Biochemist: The target is an anti-sigma factor antagonist from Bacteroidales: MTMVIKLQEKEGIKIARLAELSRFTLSITEEIKNELKPLLSIPKTKLILDLEDITFIDSSGIGCIISLVKTAKSNDSTFKICCLNKDVATVFDLLHLQMILDIYPDVEAGIQSFRE

The starting binder is an antibody Fv: VH: QVQLQQSGPRLVRPSQTLSLTCAISGDSVSSSRNAWNWIRQSPSRGLEWLGYTYYRSSWNNDYAVSVKSRITVNPDTSRNQFTLQLNSVTPEDTALYYCAREDQTYGFDYWGQGTLVTVSS VL: QSALTQPASVSGSPGQSITISCTGTSSAKLLHKQFSWYQQHPDKAPKVLLYYVKYRASGVSSRFSGSKSGNTASLTISGLQAEDQADYHCSSVTLNLLNVFGGGTKLTVL

Folding the sequences together gives this model.
Amino acid sequence: MTMVIKLQEKEGIKIARLAELSRFTLSITEEIKNELKPLLSIPKTKLILDLEDITFIDSSGIGCIISLVKTAKSNDSTFKICCLNKDVATVFDLLHLQMILDIYPDVEAGIQSFRE
Amino acid sequence: QVQLQQSGPRLVRPSQTLSLTCAISGDSVSSSRNAWNWIRQSPSRGLEWLGYTYYRSSWNNDYAVSVKSRITVNPDTSRNQFTLQLNSVTPEDTALYYCAREDQTYGFDYWGQGTLVTVSS
Amino acid sequence: QSALTQPASVSGSPGQSITISCTGTSSAKLLHKQFSWYQQHPDKAPKVLLYYVKYRASGVSSRFSGSKSGNTASLTISGLQAEDQADYHCSSVTLNLLNVFGGGTKLTVL
């Protein structure tokens, strides 16, 4: 699987975009964890996962996101998500993931959430 | 600049089909980010969402339960527009009709000017 | 009745703050963050004020703010001005991806 993660940094915040990828499923979850878990394992890391291009997510994708949340919490790092389309948002709402995830409408809102 | 230009008849007889057109400039009707909506407004019911069309891998529609049996919203990619057809109209369908672009994040961010449609003999 | 309930009217004096509520009915299953507010002056199309509960659309004054608690979204207008006199509509999205509007609220500035 070719890496599809576009990583940038703004104001000390890492922004990982799953660009040119429309389906967040088993085929990519190991690569995503291999790229992002090491970042979240560094204490005080601030990471936003940008899902703007994702139009479908399954249980493997959800499991991947939950694994990233756990890694962040274990290492005193902060993991946030942005840019859910309505279909993906429906999955998140049905599973009550809004109770454990910090979700923002776009990257700028996510960056702003790290400011007071 | 995104602009929505409405056209269509302003008077329709009961039992006929109401047909309205919304022409789009500054965006594409096939944009995967946006949905293309019809919304009407009357003093008794306020704003009433009717339905939309959008493209994501294929063309998709959803319609309000109240009109689902009578409504069709169709894209026209060659003319970059979309249409409303509402069958079997009654005077209860008299309203100000709007088309609107719906951004998946920012809501209904661009609206047409509105077309007041009267359903009367 | 709409799946979203708004008061029919509210009023306030210049300089005061007012709040307009928008409550989902108990049977409505609405997306948690998909609440929007629209301002409509007479003879004009609605204009988006807030999206995603609380974020302001481009060009919207910081006097407009939003919040949500449970199934009730709120629009607050601080420093009320005469030009704020308009109709205000909330909207949301059901889990079946259907858009819904509240009944609208007429704001009168006294």

How does it sit?

Structural biologist: Every structure and outcome here is computed, with no experimental confirmation. Numbering is sequential along each chain; H: and L: mark the binder's heavy and light chains, and unprefixed residues are the target's.

Heavy-chain H:R33, H:R56 and H:E102 form salt bridges with E52, D87 and K86, respectively. CDR-L1 lies against the helix bearing A89 and D93, while light-chain tyrosines gather around P105 in a target loop. This design is our first incumbent, the running best against which a trial is judged.

Biochemist: Tell me what L:V93A does to affinity for the target.

Structural biologist: Lowers it sharply, in the prediction. This CDR-L3 valine rests against K86, and with alanine no reliable binding mode emerges. The smaller side chain presumably leaves the lysine's hydrocarbon stem unsupported.

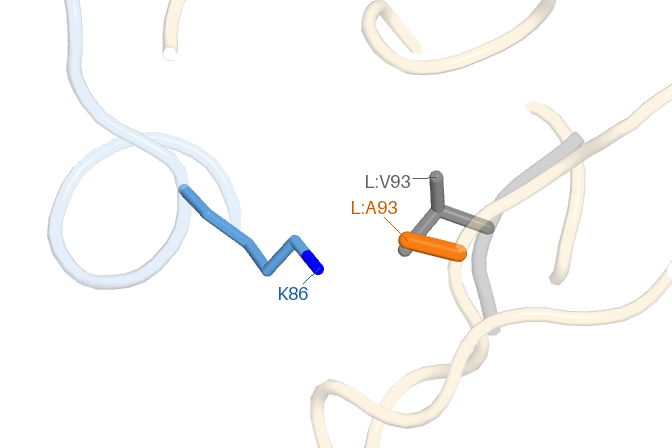
L:V93A beside K86, with the old side chain gray, the new one orange and target residues blue. Dashes in these pictures mark polar contacts in a single prediction; only those that persist from model to model count as bonds in the text.

Biochemist: Suppose H:Y106R and L:N99G are introduced. What happens to binding?

Structural biologist: It is predicted to weaken greatly. H:Y106 in CDR-H3 hydrogen-bonds to D106, and L:N99 in CDR-L3 grazes K86. The variant cannot be placed with confidence, and this trial alone cannot say which swap is responsible.

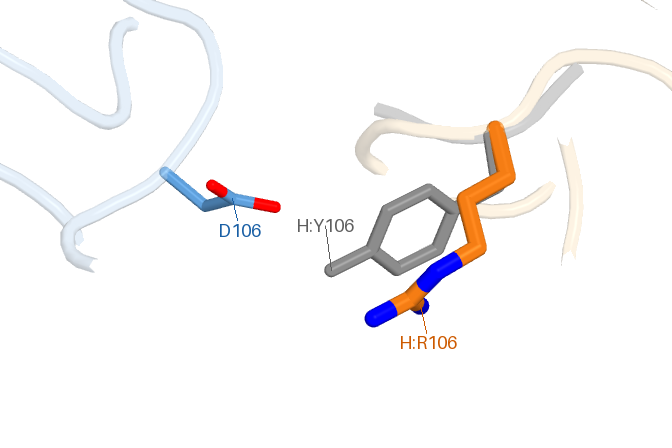
H:Y106R near D106, overlaid on the incumbent's pose.

Biochemist: Rate H:R33Y with H:T105V: helps, hurts, or neutral?

Structural biologist: Hurts predicted binding badly, leaving the pose uncertain. Tyrosine cannot keep the CDR-H1 arginine's salt bridge to E52, and valine removes the hydroxyl from a CDR-H3 threonine lying against P105. Either could matter.

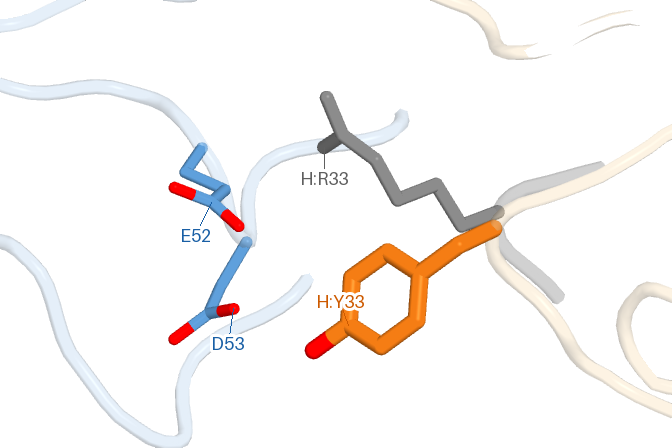
H:R33Y near E52 and D53, overlaid on the incumbent's pose.

Biochemist: Does L:Y52E with L:V93I weaken or strengthen the association?

Structural biologist: Weakens it severely, as modelled, with no dependable pose. Glutamate replaces a CDR-L2 ring that covers Y104 and P105, probably a poor place for charge. Isoleucine may also crowd K86.

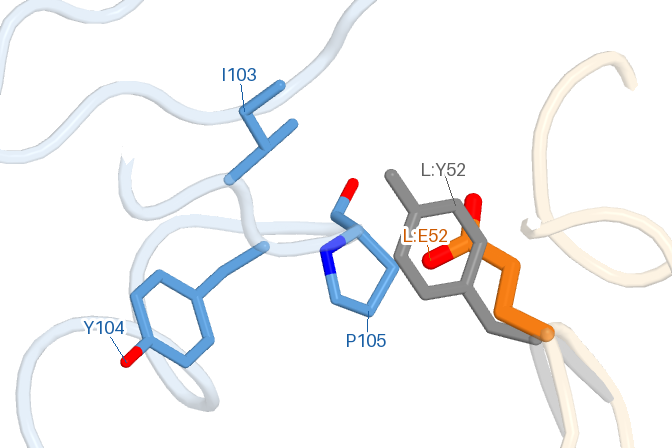
L:Y52E near I103, Y104 and P105, overlaid on the incumbent's pose.

Biochemist: Tell me what L:N96G does to affinity.

Structural biologist: Leaves predicted affinity about unchanged. Neither residue at this CDR-L3 position touches the target consistently. Elsewhere, L:N99 gains a hydrogen bond to K86 while H:R56 loses its salt bridge to D87, perhaps an even trade. The start remains the incumbent.

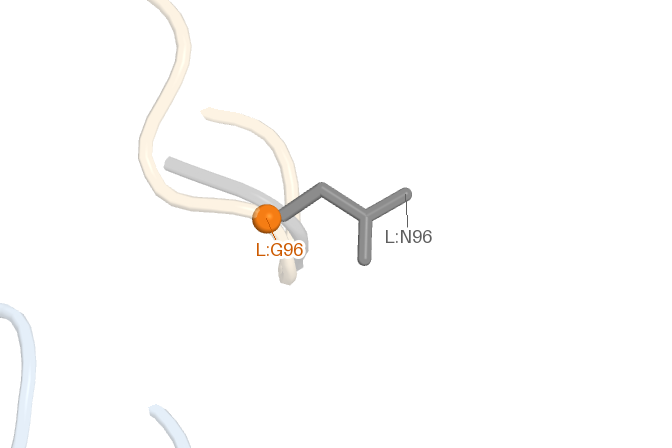
L:N96G, with no target residue close enough to draw.

Biochemist: Suppose L:Y51F and L:Y55R go in together. What happens?

Structural biologist: Binding is expected to fall steeply. Framework residue L:Y51 leans on P105, and L:Y55 in CDR-L2 covers P105 and A109. The variant's placement is unresolved. Arginine may suit that nonpolar patch poorly, though the hydroxyl lost from L:Y51 could also count.

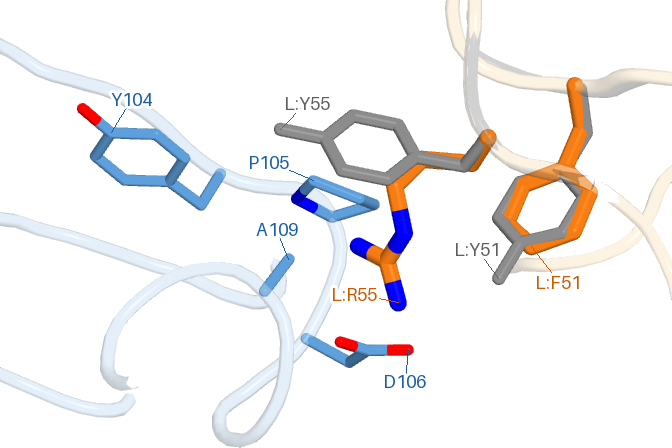
L:Y51F and L:Y55R near P105 and A109, overlaid on the incumbent's pose.

Biochemist: Rate H:Y106R with L:N96G.

Structural biologist: Helps, by the prediction, and both swaps enter the incumbent. H:R106 turns the hydrogen bond with D106 into a salt bridge, while L:G96 still makes no steady contact. H:Q104 and H:T105 gain hydrogen bonds to the backbones of K86 and P105, respectively. Since L:N96G alone is about neutral, the charge pairing probably drives the gain, which casts suspicion on L:N99G in the earlier pair.

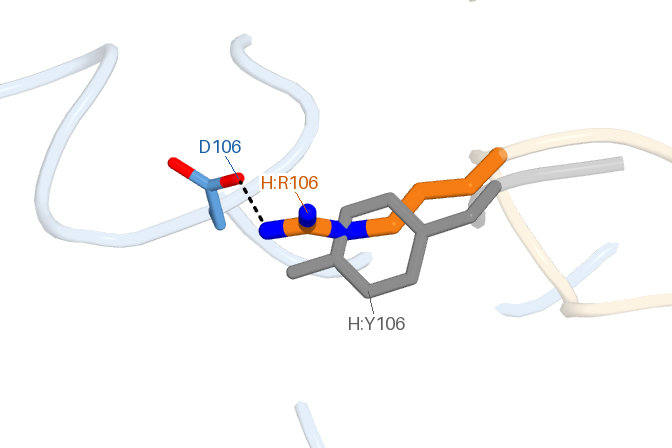
H:Y106R beside D106.

Biochemist: Does H:R33Y with L:Y52N weaken or strengthen the association?

Structural biologist: Weakens it greatly in the model, and no trustworthy pose appears. The charge facing E52 goes, and small, polar asparagine is unlikely to replace a ring against Y104 and P105. Their effects cannot be separated.

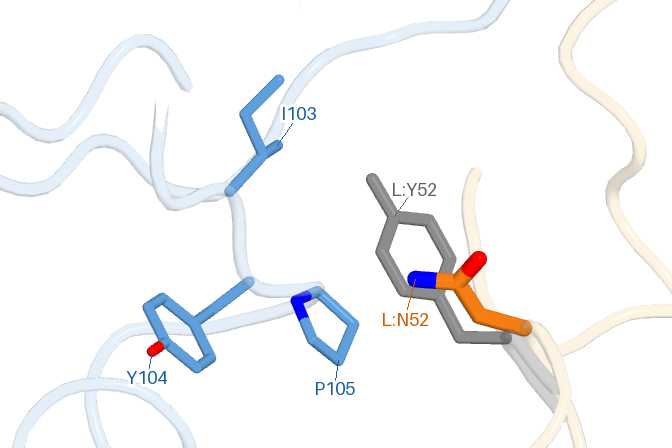
L:Y52N near I103, Y104 and P105, overlaid on the incumbent's pose.

Biochemist: Tell me what H:T105A with L:Y55R does to affinity.

Structural biologist: Lowers the computed affinity, and the binder sits differently. In the incumbent both positions press on P105, with the threonine also bonding to its backbone. Now H:A105 merely brushes V4 and K6, while L:R55 pairs with E20 and lies against T2, hydrogen-bonding to its backbone. These contacts apparently do not repay the lost grip around P105.

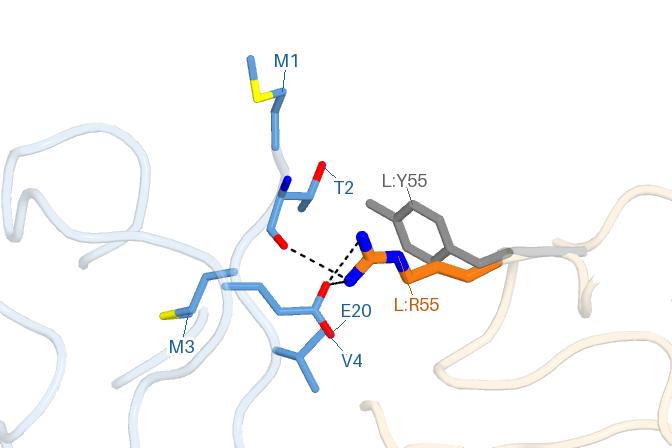
L:Y55R near T2, V4 and E20, with the old binder laid onto the new pose.

Biochemist: Suppose H:R33N and L:K33Q are introduced. What happens?

Structural biologist: Predicted binding becomes far weaker, with no settled pose. Both swaps remove a positive charge: H:R33 pairs with E52, whereas L:K33 in CDR-L1 only skims I103 in this incumbent. The salt bridge seems the larger loss, but that is inference.

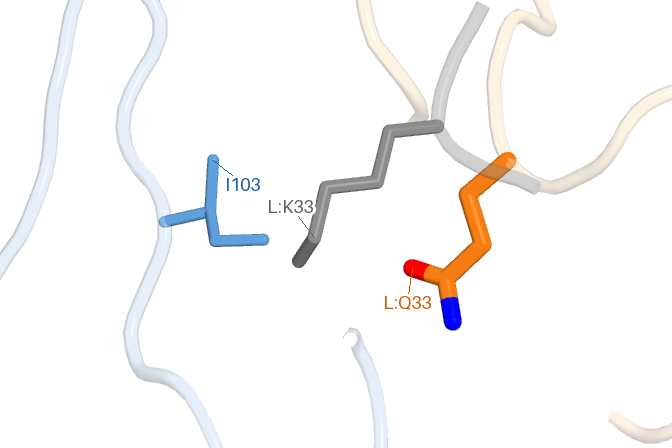
L:K33Q near I103, overlaid on the incumbent's pose.

Biochemist: Rate L:Q34H with L:L97G: helps, hurts, or neutral?

Structural biologist: Helps modelled binding, so both are carried forward. The old side chains, in CDR-L1 and CDR-L3, both lie against K86. Now L:H34 lightly touches L84 and A89, and the L:G97 backbone hydrogen-bonds to K86. L:N99 also bonds to K86, and the L:L95 backbone to T90, while the H:R56 bridge to D87 and the H:Q104 bond to K86 disappear. Less bulk may let polar groups reach the lysine, but neither swap is tested alone.

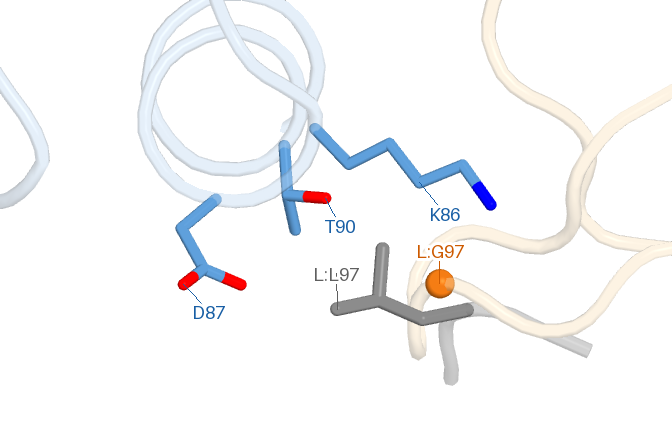
L:L97G beside K86, D87 and T90.

Biochemist: Does H:A35D weaken or strengthen the association?

Structural biologist: Strengthens it, as predicted, and joins the incumbent. The CDR-H1 alanine has no lasting contact, whereas aspartate forms a salt bridge with K86 alongside H:E102. H:Q104 regains its bond to the K86 backbone. The added charge seems to outweigh the losses: L:L95 lets go of T90 and L94, and L:G97 loses its bond to K86.

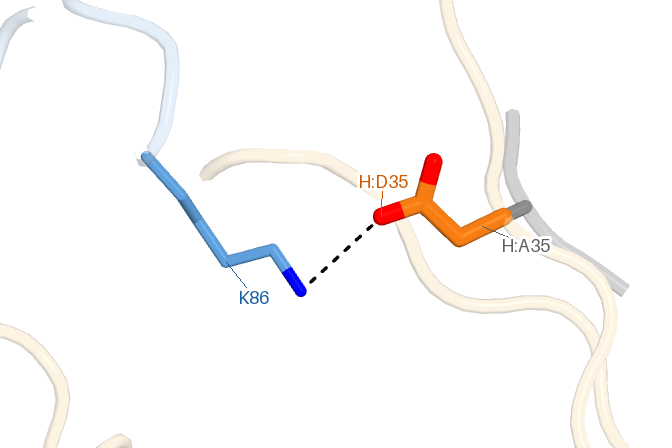
H:A35D beside K86.

Biochemist: Tell me what L:L31S does to affinity.

Structural biologist: Lowers expected affinity drastically. This CDR-L1 leucine spreads across A89, T90 and D93 on the helix. Serine is probably too short and polar to cover that surface, and the variant finds no convincing placement.

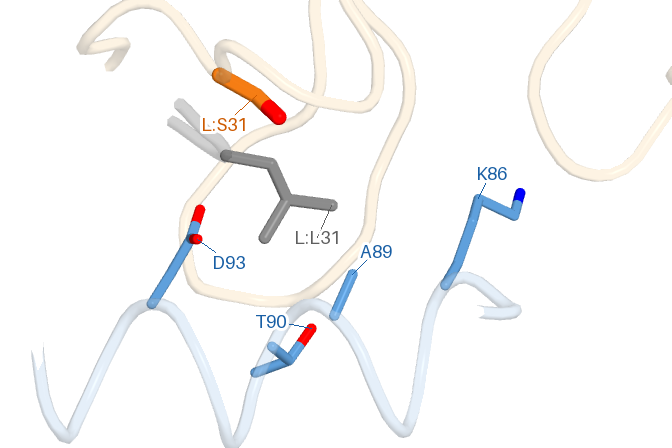
L:L31S near A89, T90 and D93, overlaid on the incumbent's pose.

Biochemist: Suppose H:R33Y comes with H:Y52W. What happens?

Structural biologist: Binding is predicted to weaken. H:Y33 rests on E52 and hydrogen-bonds to D53, replacing the salt bridge. In CDR-H2, tryptophan presses against K86, which the tyrosine hardly reaches, and H:D35 loses its bridge to that lysine. New hydrogen bonds, from the L:G96 backbone to T90 and from L:N99 to K86, apparently cannot offset the lost charge pairs.

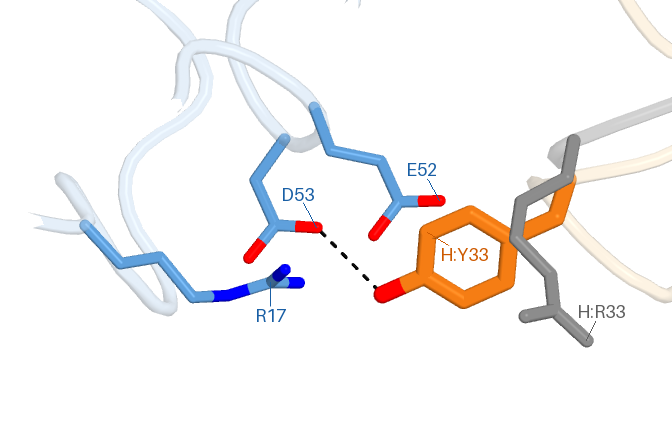
H:R33Y beside R17, E52 and D53.

Biochemist: Rate L:L31H with L:Y55I.

Structural biologist: Hurts computed binding heavily, and the pose is doubtful. Histidine puts a polar ring where leucine fits the helix, and branched isoleucine replaces the flat ring over P105 and A109. Either could spoil the fit.

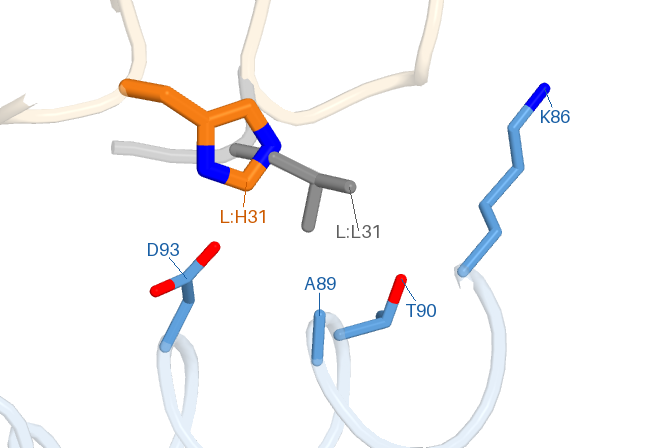
L:L31H near K86, A89, T90 and D93.

Biochemist: Does L:Y52D with L:Y55R weaken or strengthen the association?

Structural biologist: Weakens it greatly, according to the prediction, with no clear pose. Both tyrosines give way to charged side chains, probably ill suited to the largely nonpolar surface of Y104, P105 and A109.

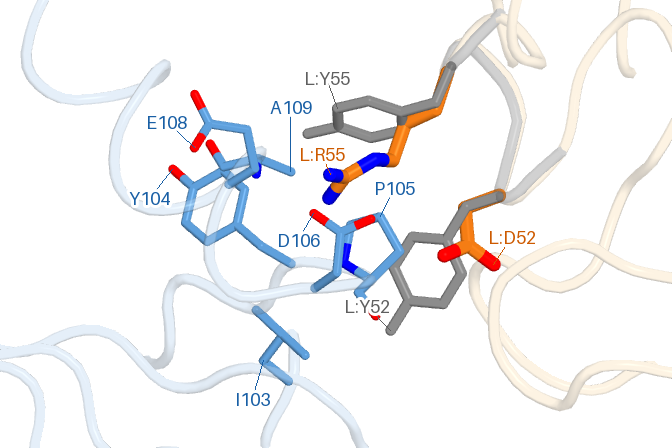
L:Y52D and L:Y55R near Y104, P105 and A109, overlaid on the incumbent's pose.

Biochemist: Which design ranks best overall?

Structural biologist: The one carrying H:A35D, H:Y106R, L:Q34H, L:N96G and L:L97G. It is predicted to bind far better than the start, with a confidently modelled interface.

Its sequence is: VH: QVQLQQSGPRLVRPSQTLSLTCAISGDSVSSSRNDWNWIRQSPSRGLEWLGYTYYRSSWNNDYAVSVKSRITVNPDTSRNQFTLQLNSVTPEDTALYYCAREDQTRGFDYWGQGTLVTVSS VL: QSALTQPASVSGSPGQSITISCTGTSSAKLLHKHFSWYQQHPDKAPKVLLYYVKYRASGVSSRFSGSKSGNTASLTISGLQAEDQADYHCSSVTLGGLNVFGGGTKLTVL

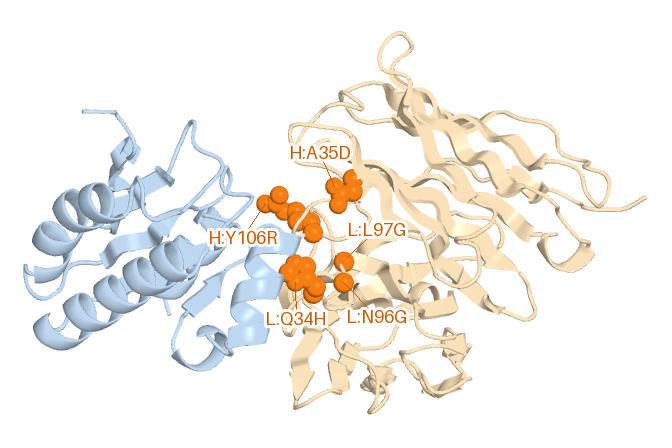
The final complex, with the target pale blue, the binder pale orange and side chains that differ from the start as orange spheres.

Biochemist: What does this target want from a binder?

Structural biologist: The predictions favor complementary charges on the heavy chain: acidic H:D35 and H:E102 around K86, H:R106 facing D106, and H:R33 facing E52. Polar side chains add hydrogen bonds, with H:Q104, H:T105 and L:K33 reaching the target's backbone, and L:H32 reaching D93 and Q98.

On the light chain they favor close packing: leucine at L:31 against the helix, valine at L:93 against K86, and tyrosines at L:51, L:52 and L:55 around P105. Glycine is accommodated at L:96 and L:97.

They argue most directly against shrinking L:L31 or L:V93. On the evidence of paired swaps only, they also disfavor neutralizing H:R33, replacing H:T105 or L:N99, and exchanging L:Y52 or L:Y55 for charged or other nonaromatic side chains.